# Fitting an antibody to a META domain protein

How can one binder suit both oily and charged surfaces? This site on a META domain protein from Rhodobacterales poses that problem: a strand and a helix offer hydrophobic side chains, the same helix carries glutamates, and a neighboring loop presents an arginine.

Target sequence: MLRATFLLALGLSACQPDETISGYAGTDREWRLVEAVGQPITQRITLTFPEEGEIAGHAPCNAYTARQTLPYPWFKIEGLAATRAACPELELEGTYFAMLMSMSLSEVAGDTLILSNEAGMQLVYRAAPD

Starting antibody Fv: VH: EVQLVQSGAEVKKPGASVKVSCKASGYTFTIYIMYWVRQAPGQGLEWIGEIYSYAGITNFNEKFKSRATLTVDTSTSTAYLELSSLRSEDTAVYYCARRDEGYYWGQGTLVTVSS VL: DIQMTQSPSSLSASVGDRVTITCKASQNIDNYLAWFQQKPGKAPKGLIYSASSLASGVPSRFSGSGSGTDFTLTISSLQPEDFATYYCQQLWGDPATFGQGTKVEIK

The two are predicted to dock like this:
Amino acid sequence: MLRATFLLALGLSACQPDETISGYAGTDREWRLVEAVGQPITQRITLTFPEEGEIAGHAPCNAYTARQTLPYPWFKIEGLAATRAACPELELEGTYFAMLMSMSLSEVAGDTLILSNEAGMQLVYRAAPD
Amino acid sequence: EVQLVQSGAEVKKPGASVKVSCKASGYTFTIYIMYWVRQAPGQGLEWIGEIYSYAGITNFNEKFKSRATLTVDTSTSTAYLELSSLRSEDTAVYYCARRDEGYYWGQGTLVTVSS
Amino acid sequence: DIQMTQSPSSLSASVGDRVTITCKASQNIDNYLAWFQQKPGKAPKGLIYSASSLASGVPSRFSGSGSGTDFTLTISSLQPEDFATYYCQQLWGDPATFGQGTKVEIK
Repeated sequence: MLRATFLLALGLSACQPDETISGYAGTDREWRLVEAVGQPITQRITLTFPEEGEIAGHAPCNAYTARQTLPYPWFKIEGLAATRAACPELELEGTYFAMLMSMSLSEVAGDTLILSNEAGMQLVYRAAPD
Repeated sequence: EVQLVQSGAEVKKPGASVKVSCKASGYTFTIYIMYWVRQAPGQGLEWIGEIYSYAGITNFNEKFKSRATLTVDTSTSTAYLELSSLRSEDTAVYYCARRDEGYYWGQGTLVTVSS
Repeated sequence: DIQMTQSPSSLSASVGDRVTITCKASQNIDNYLAWFQQKPGKAPKGLIYSASSLASGVPSRFSGSGSGTDFTLTISSLQPEDFATYYCQQLWGDPATFGQGTKVEIK
């Protein structure tokens, strides 16, 4: 008679809800920057959340990627990488990356996404209605 | 009016370290990327790495990653390359360059490594 | 690493000649290519960005073409001040490698 009392340590961490910004902003939406620090932005600057913990987008000259693993509503860009094209709007691009890197909070409400920091700076994005 | 002014020539012994400075003027330092490039005597250009001045984020040529450090001081608008465990083959002119349409280059810093 | 192979390694030409320098990438780099001129004892100077766009202040006799793996720098009418070594640089991958250089000598 085989009596095995097994204490099975099951790996229960296989499926967790996405608590990062991608779980709230959606992974299928493209967010377009419309306002930075109260000023309208007409150049195409985008932000997406292609999967949990990831950021991708397009700045005026370059595509970029980064990581963001803090739980919503906290926000912090890590590991920013961009392609290396030059174009006339490199100054705007550098300003955008500097502002994006300084953001510490996010808020998603419908088709509006706001990033902000402790200095009171804001990046305001819009997406098409769901 | 963009200028990158580098520190003066250095003579070092094998195993030492060197720190080359690159002082920027004529632009907003914190919103541009700085490249570091070297050129051994009679040789071509070699990319060392880059630093994003606004966050201090760095990417390196793997060849240098264990020995090179890139930093910035935003209060003085100065970028630094430090290279440790110097060898004779590290003898080169070291350039900083601001990435741009045509780049802006520093004047170069000769580092000579000899016994 | 992405290798950048320039051809020729050196050339001699007369003032007024059309000069063509090629750069071949070991993989597709789209248009992420720059061209530089370097004179002896001087820092490099940017000529072309994004494969074909002329940098500010560069004479119009310089032009760039190509995409993918095959790129060309053309000097339409060589001038005495064009005596230099020319480098391509790819900006697609890490490290952002340079070609080995092409030395242009004036006869």

All structures and outcomes here reflect a computer model's view of the interface, and none is a laboratory measurement. Numbering runs sequentially along each chain. Binder residues are marked heavy or light, and each round is compared with the baseline, the best design so far.

## Round 1: proline in place of heavy Tyr35, aspartate in place of heavy Glu101

Q: Heavy Tyr35 grazes target Arg84, and heavy Glu101 brushes target Ala86, Cys87 and Pro88. How much do such faint contacts matter?

A: The pair is predicted to destabilize the complex greatly, so the starting design remains the baseline. No reliable binding arrangement emerges. Proline may disturb the strand supporting CDR-H1, though neither substitution is tested alone.

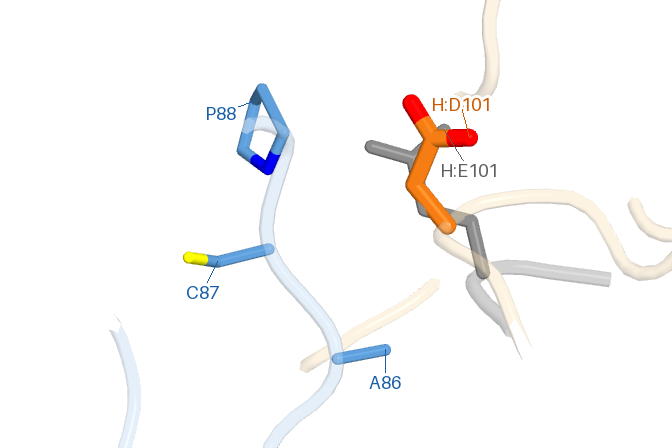
Aspartate in place of heavy Glu101 near target Ala86, Cys87 and Pro88, with the old side chain gray, the new one orange and target residues blue. In every panel, a dashed line is a polar contact in that particular model; the text goes by what most predictions agree on, which may be fewer bonds.

## Round 2: glutamine in place of light Gly93

Q: The backbone of light Gly93, in CDR-L3, hydrogen-bonds to target Arg84. What does adding a polar side chain do?

A: Glutamine is predicted to destabilize the complex severely and is dropped. The antibody's placement becomes uncertain. Glycine may permit a backbone shape or close approach that a side chain obstructs.

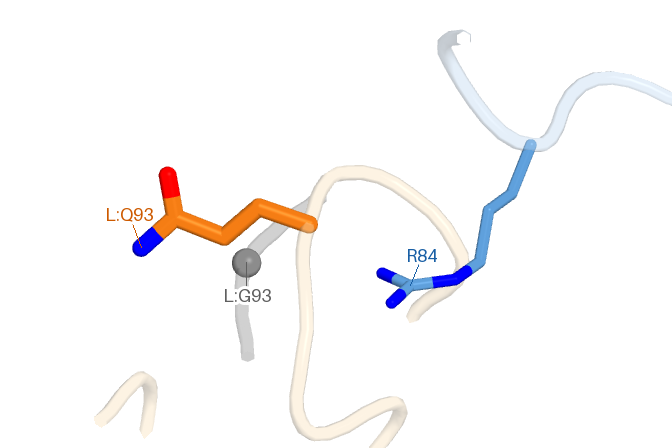
Glutamine in place of light Gly93, overlaid on the earlier pose beside target Arg84.

## Round 3: alanine in place of heavy Tyr54

Q: Heavy Tyr54, in CDR-H2, rests against target Leu80, Phe97, Ala98 and Met101. What follows when its ring goes?

A: Alanine is predicted to stabilize the complex, and this design becomes the baseline. Heavy Ala54 retains only the contact with target Ala98, but heavy Tyr52 now meets target Leu80 and Met101, and heavy Ile57 reaches target Gly79. Removing bulk apparently lets the neighbors settle onto the hydrophobic patch.

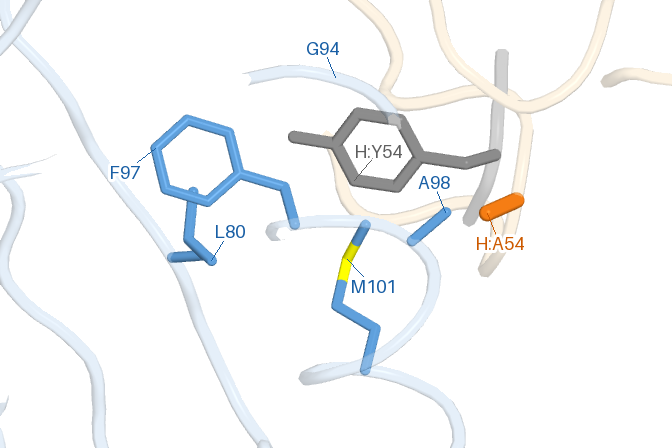
Alanine in place of heavy Tyr54, with target Leu80, Gly94, Phe97, Ala98 and Met101.

## Round 4: lysine in place of heavy Tyr32, methionine in place of light Tyr32, isoleucine in place of light Ala96

Q: Heavy Tyr32 skims target Glu91, and light Ala96 skims target Arg84. Light Tyr32 lies along target Thr83, Arg84 and Ala85, hydrogen-bonding to the threonine. How do the replacements fare?

A: Together they are predicted to destabilize the complex greatly, and the baseline stands. The model finds no convincing fit. Isoleucine could crowd target Arg84, but the cause cannot be isolated.

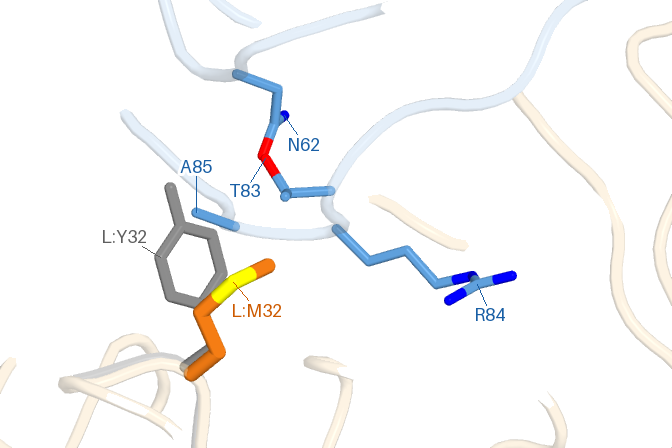
Methionine in place of light Tyr32, overlaid on the earlier pose with target Asn62, Thr83, Arg84 and Ala85.

## Round 5: threonine in place of heavy Arg99

Q: Heavy Arg99, in CDR-H3, leans on target Arg84 and forms a salt bridge with target Glu93. Can a short polar residue serve?

A: A large destabilization is predicted, so arginine stays. Threonine merely brushes target Leu90, probably lacking both the reach and the charge to engage the glutamate.

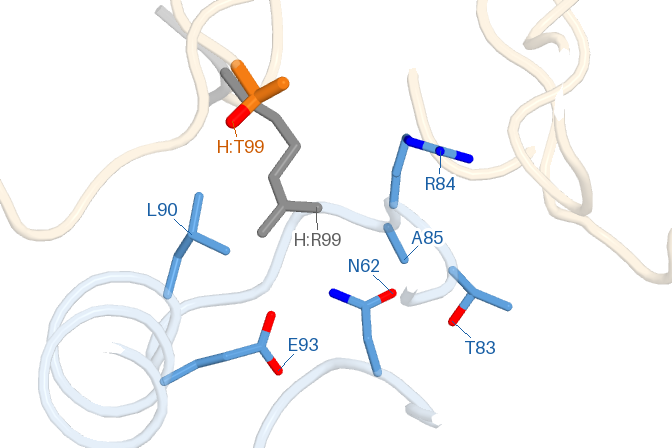
Threonine in place of heavy Arg99, with target Asn62, Thr83, Arg84, Ala85, Leu90 and Glu93.

## Round 6: aspartate in place of heavy Glu50, arginine in place of heavy Asp100, tyrosine in place of light Gly93

Q: Heavy Glu50 forms a salt bridge with target Arg84, which light Gly93 also hydrogen-bonds. Heavy Asp100 grazes target Ala86 and Leu90. What does this combination do?

A: It is predicted to destabilize the complex severely and is discarded. No dependable structure results. A shorter acid, a reversed charge or the loss of glycine could each be responsible.

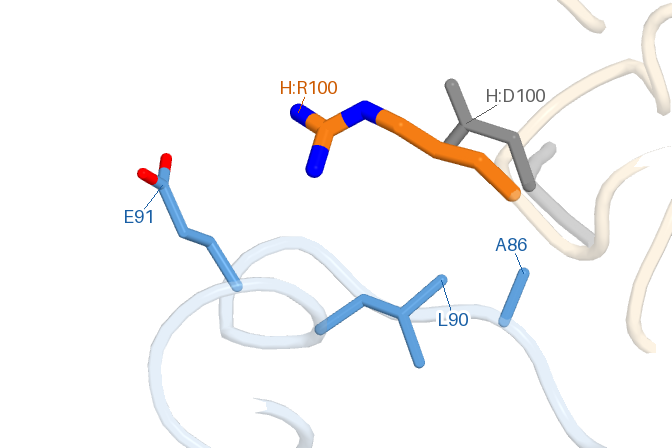
Arginine in place of heavy Asp100, overlaid on the earlier pose with target Ala86, Leu90 and Glu91.

## Round 7: glutamine in place of heavy Glu50

Q: Glutamine resembles glutamate in shape but is neutral. How does it fare where heavy Glu50 pairs with target Arg84?

A: The complex is predicted to be greatly destabilized, so glutamate remains. The model cannot place the antibody reliably. Since length is preserved, the lost negative charge is the likely cause.

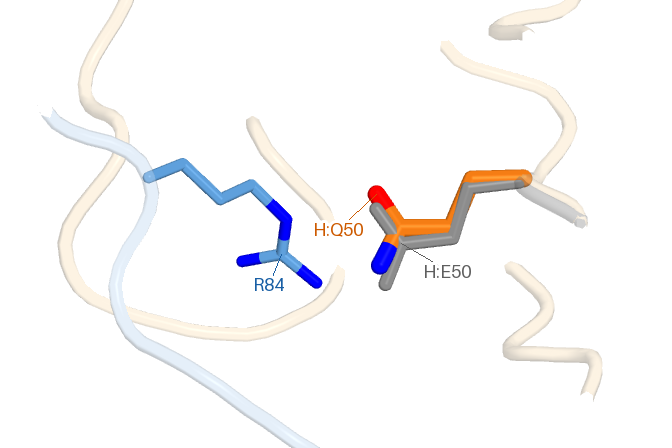
Glutamine in place of heavy Glu50, overlaid on the earlier pose beside target Arg84.

## Round 8: phenylalanine in place of light Tyr49, isoleucine in place of light Leu91

Q: Light Tyr49, in the framework, touches target Ala86. Light Leu91 nestles against target Arg84, their backbones hydrogen-bonded. What comes of two conservative substitutions?

A: They are predicted to destabilize the complex heavily, and neither is kept. The binding geometry is left unresolved. Isoleucine branches nearer the backbone and might strain that hydrogen bond, though the missing tyrosine hydroxyl could also matter.

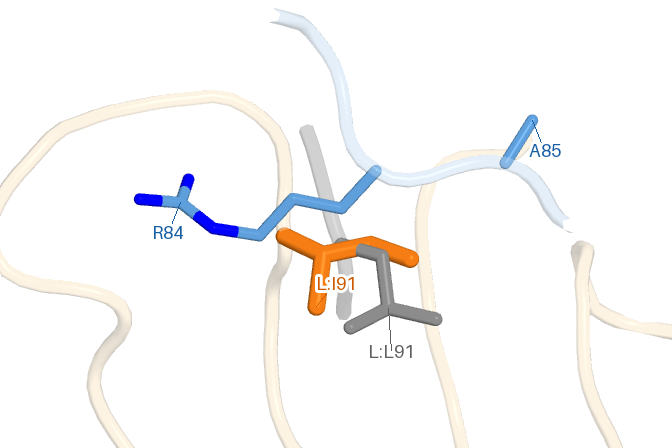
Isoleucine in place of light Leu91, with target Arg84 and Ala85.

## Round 9: leucine in place of heavy Tyr52, valine in place of heavy Ile57

Q: Both original residues cover target Leu80 and Met101, and heavy Ile57 also meets target Gly79. How do smaller hydrophobic residues compare?

A: The prediction is a large destabilization, leaving the baseline unchanged. No trustworthy arrangement appears. Shrinking both may leave the patch poorly covered.

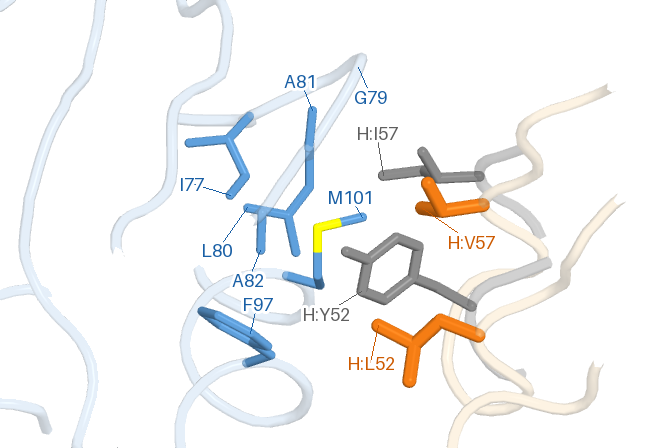
Leucine in place of heavy Tyr52 and valine in place of heavy Ile57, with target Ile77, Gly79, Leu80, Ala81, Ala82, Phe97 and Met101.

## Round 10: isoleucine in place of heavy Thr30, isoleucine in place of light Tyr32

Q: Heavy Thr30 skims target Ala98. Light Tyr32, in CDR-L1, hydrogen-bonds to target Thr83 and lies along the loop through Ala85. What happens when both become nonpolar?

A: The pair is predicted to stabilize the complex and joins the baseline. Heavy Ile30 still only skims target Ala98, while light Ile32 keeps the loop contacts without the hydrogen bond. That bond seems dispensable, but the contacts do not explain the gain.

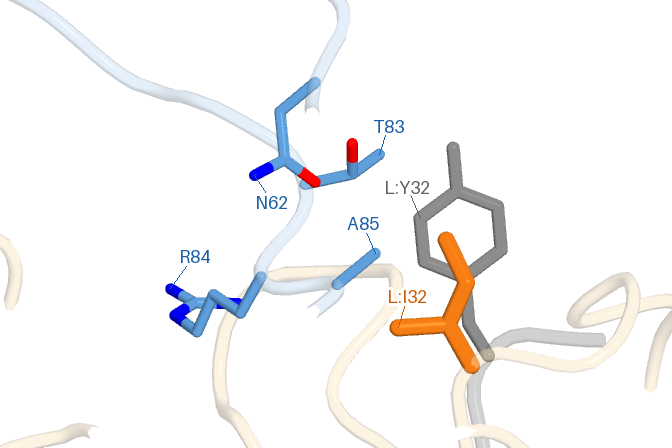
Isoleucine in place of light Tyr32, with target Asn62, Thr83, Arg84 and Ala85.

## Round 11: arginine in place of heavy Tyr52, proline in place of light Ile32

Q: Heavy Tyr52 covers target Leu80 and Met101, while light Ile32 contacts target Thr83, Arg84 and Ala85. What do a charge and a rigid ring bring?

A: They are predicted to destabilize the complex greatly and are set aside. The fit becomes indeterminate. Charge may suit the oily patch poorly, or proline may distort CDR-L1.

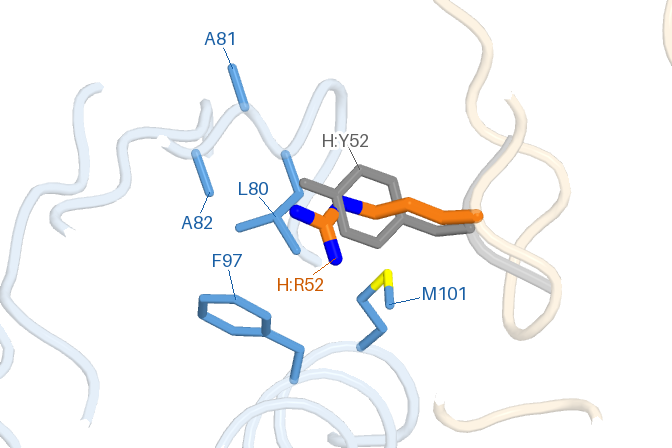
Arginine in place of heavy Tyr52, with target Leu80, Ala81, Ala82, Phe97 and Met101.

## Round 12: proline in place of heavy Ile31, arginine in place of light Gly93

Q: Heavy Ile31, in CDR-H1, sits against target Glu91, Gly94 and Thr95 on the helix. Light Gly93 hydrogen-bonds to target Arg84. How does the complex respond?

A: Severe destabilization is predicted, and the baseline holds. The model settles on no credible arrangement. Losing glycine may suffice, as in round 2, so proline's effect is unknown.

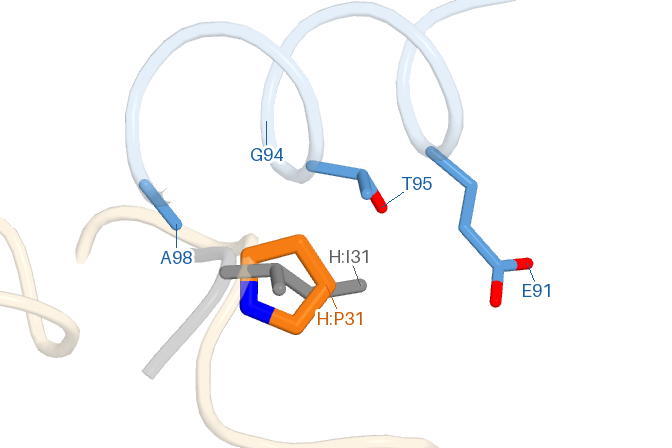
Proline in place of heavy Ile31, with target Glu91, Gly94, Thr95 and Ala98.

## Round 13: asparagine in place of heavy Ile31, phenylalanine in place of light Trp92, threonine in place of light Asp94

Q: Heavy Ile31 meets target Glu91, Gly94 and Thr95, light Trp92 touches target Thr83, and light Asp94 forms a salt bridge with target Arg84. Where does this exchange lead?

A: The trio is predicted to stabilize the complex and becomes part of the baseline. Heavy Asn31 keeps the helix contacts and adds hydrogen bonds to target Glu91 and Thr95. Light Phe92 still touches target Thr83, and light Thr94 hydrogen-bonds to target Arg84.

Nearby, heavy Tyr32 closes on target Glu91, and heavy Tyr52 reaches target Phe97. A better polar match to the helix may contribute, though no substitution earns the credit alone.

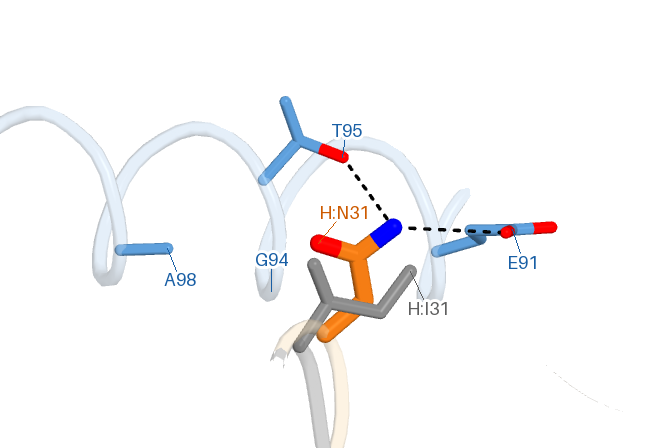
Asparagine in place of heavy Ile31, with target Glu91, Gly94, Thr95 and Ala98.

## Round 14: phenylalanine in place of heavy Tyr32, valine in place of heavy Tyr52

Q: Heavy Tyr32 rests on target Glu91, and heavy Tyr52 spans target Leu80, Phe97 and Met101. What results from replacing both?

A: This pair is predicted to destabilize the complex greatly, so both tyrosines stay. Heavy Phe32 preserves its contact, but heavy Val52 only grazes target Met101, and heavy Asn31 loses target Gly94. The uncovered hydrophobic patch is the likelier explanation.

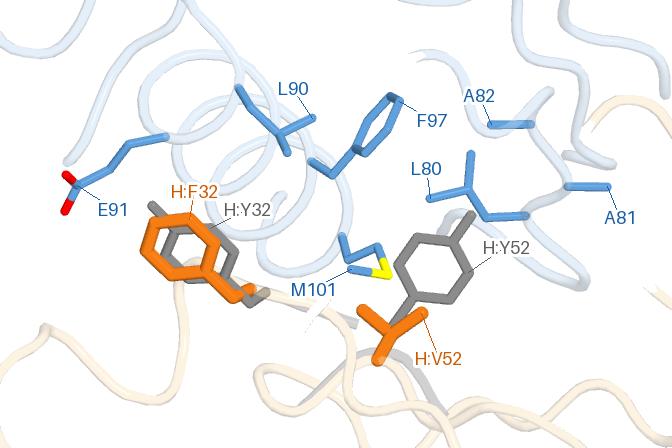
Valine in place of heavy Tyr52 and phenylalanine in place of heavy Tyr32, with target Leu80, Ala81, Ala82, Leu90, Glu91, Phe97 and Met101.

## Round 15: leucine in place of heavy Arg99

Q: Heavy Arg99 now contacts target Arg84 and Leu90 alongside its salt bridge with target Glu93. How does a hydrophobic residue do here?

A: Leucine is predicted to destabilize the complex and is not kept. It still meets target Arg84, which gains a hydrogen bond from the light Leu91 backbone but loses contact with light Ala96. Heavy Asn31 also eases away from target Thr95, and heavy Tyr32 from target Glu91. As with threonine, the missing salt bridge probably loosens the hold on the helix.

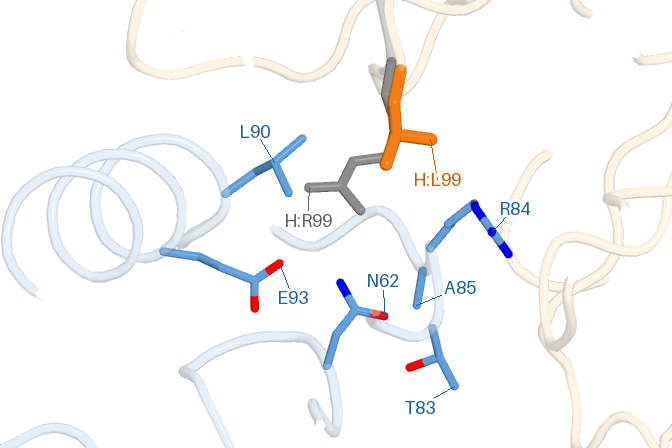
Leucine in place of heavy Arg99, with target Asn62, Thr83, Arg84, Ala85, Leu90 and Glu93.

## The resulting design

The best design comes from round 13 and carries heavy Ile30, Asn31 and Ala54 with light Ile32, Phe92 and Thr94. Its interface is modelled with confidence, and the complex is predicted to be far more stable than at the start.

Final sequence: VH: EVQLVQSGAEVKKPGASVKVSCKASGYTFINYIMYWVRQAPGQGLEWIGEIYSAAGITNFNEKFKSRATLTVDTSTSTAYLELSSLRSEDTAVYYCARRDEGYYWGQGTLVTVSS VL: DIQMTQSPSSLSASVGDRVTITCKASQNIDNILAWFQQKPGKAPKGLIYSASSLASGVPSRFSGSGSGTDFTLTISSLQPEDFATYYCQQLFGTPATFGQGTKVEIK

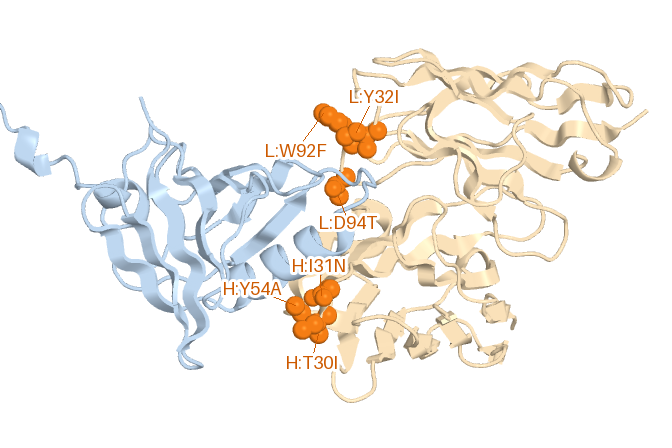
The whole final complex, with the target pale blue, the binder pale orange and side chains that differ from the start as orange spheres.

## What this target wants

The predictions favor enclosing target Arg84 with an acidic heavy Glu50 and the backbones of light Leu91 and Gly93. Light position 94 can offer a neutral hydrogen bond, and light position 32 can meet the loop with a nonpolar side chain.

On the helix, they favor a long, positive heavy Arg99 opposite target Glu93 and, more tentatively, a polar heavy Asn31 beside target Glu91 and Thr95. Over target Leu80, Phe97 and Met101, they favor aromatic heavy Tyr52 and hydrophobic heavy Ile57, with a small residue at heavy position 54.

The clearest things to avoid are neutralizing heavy Glu50 or Arg99 and adding a side chain at light Gly93. Replacing heavy Tyr52 or introducing proline also looks unfavorable, although that evidence comes only from combined substitutions.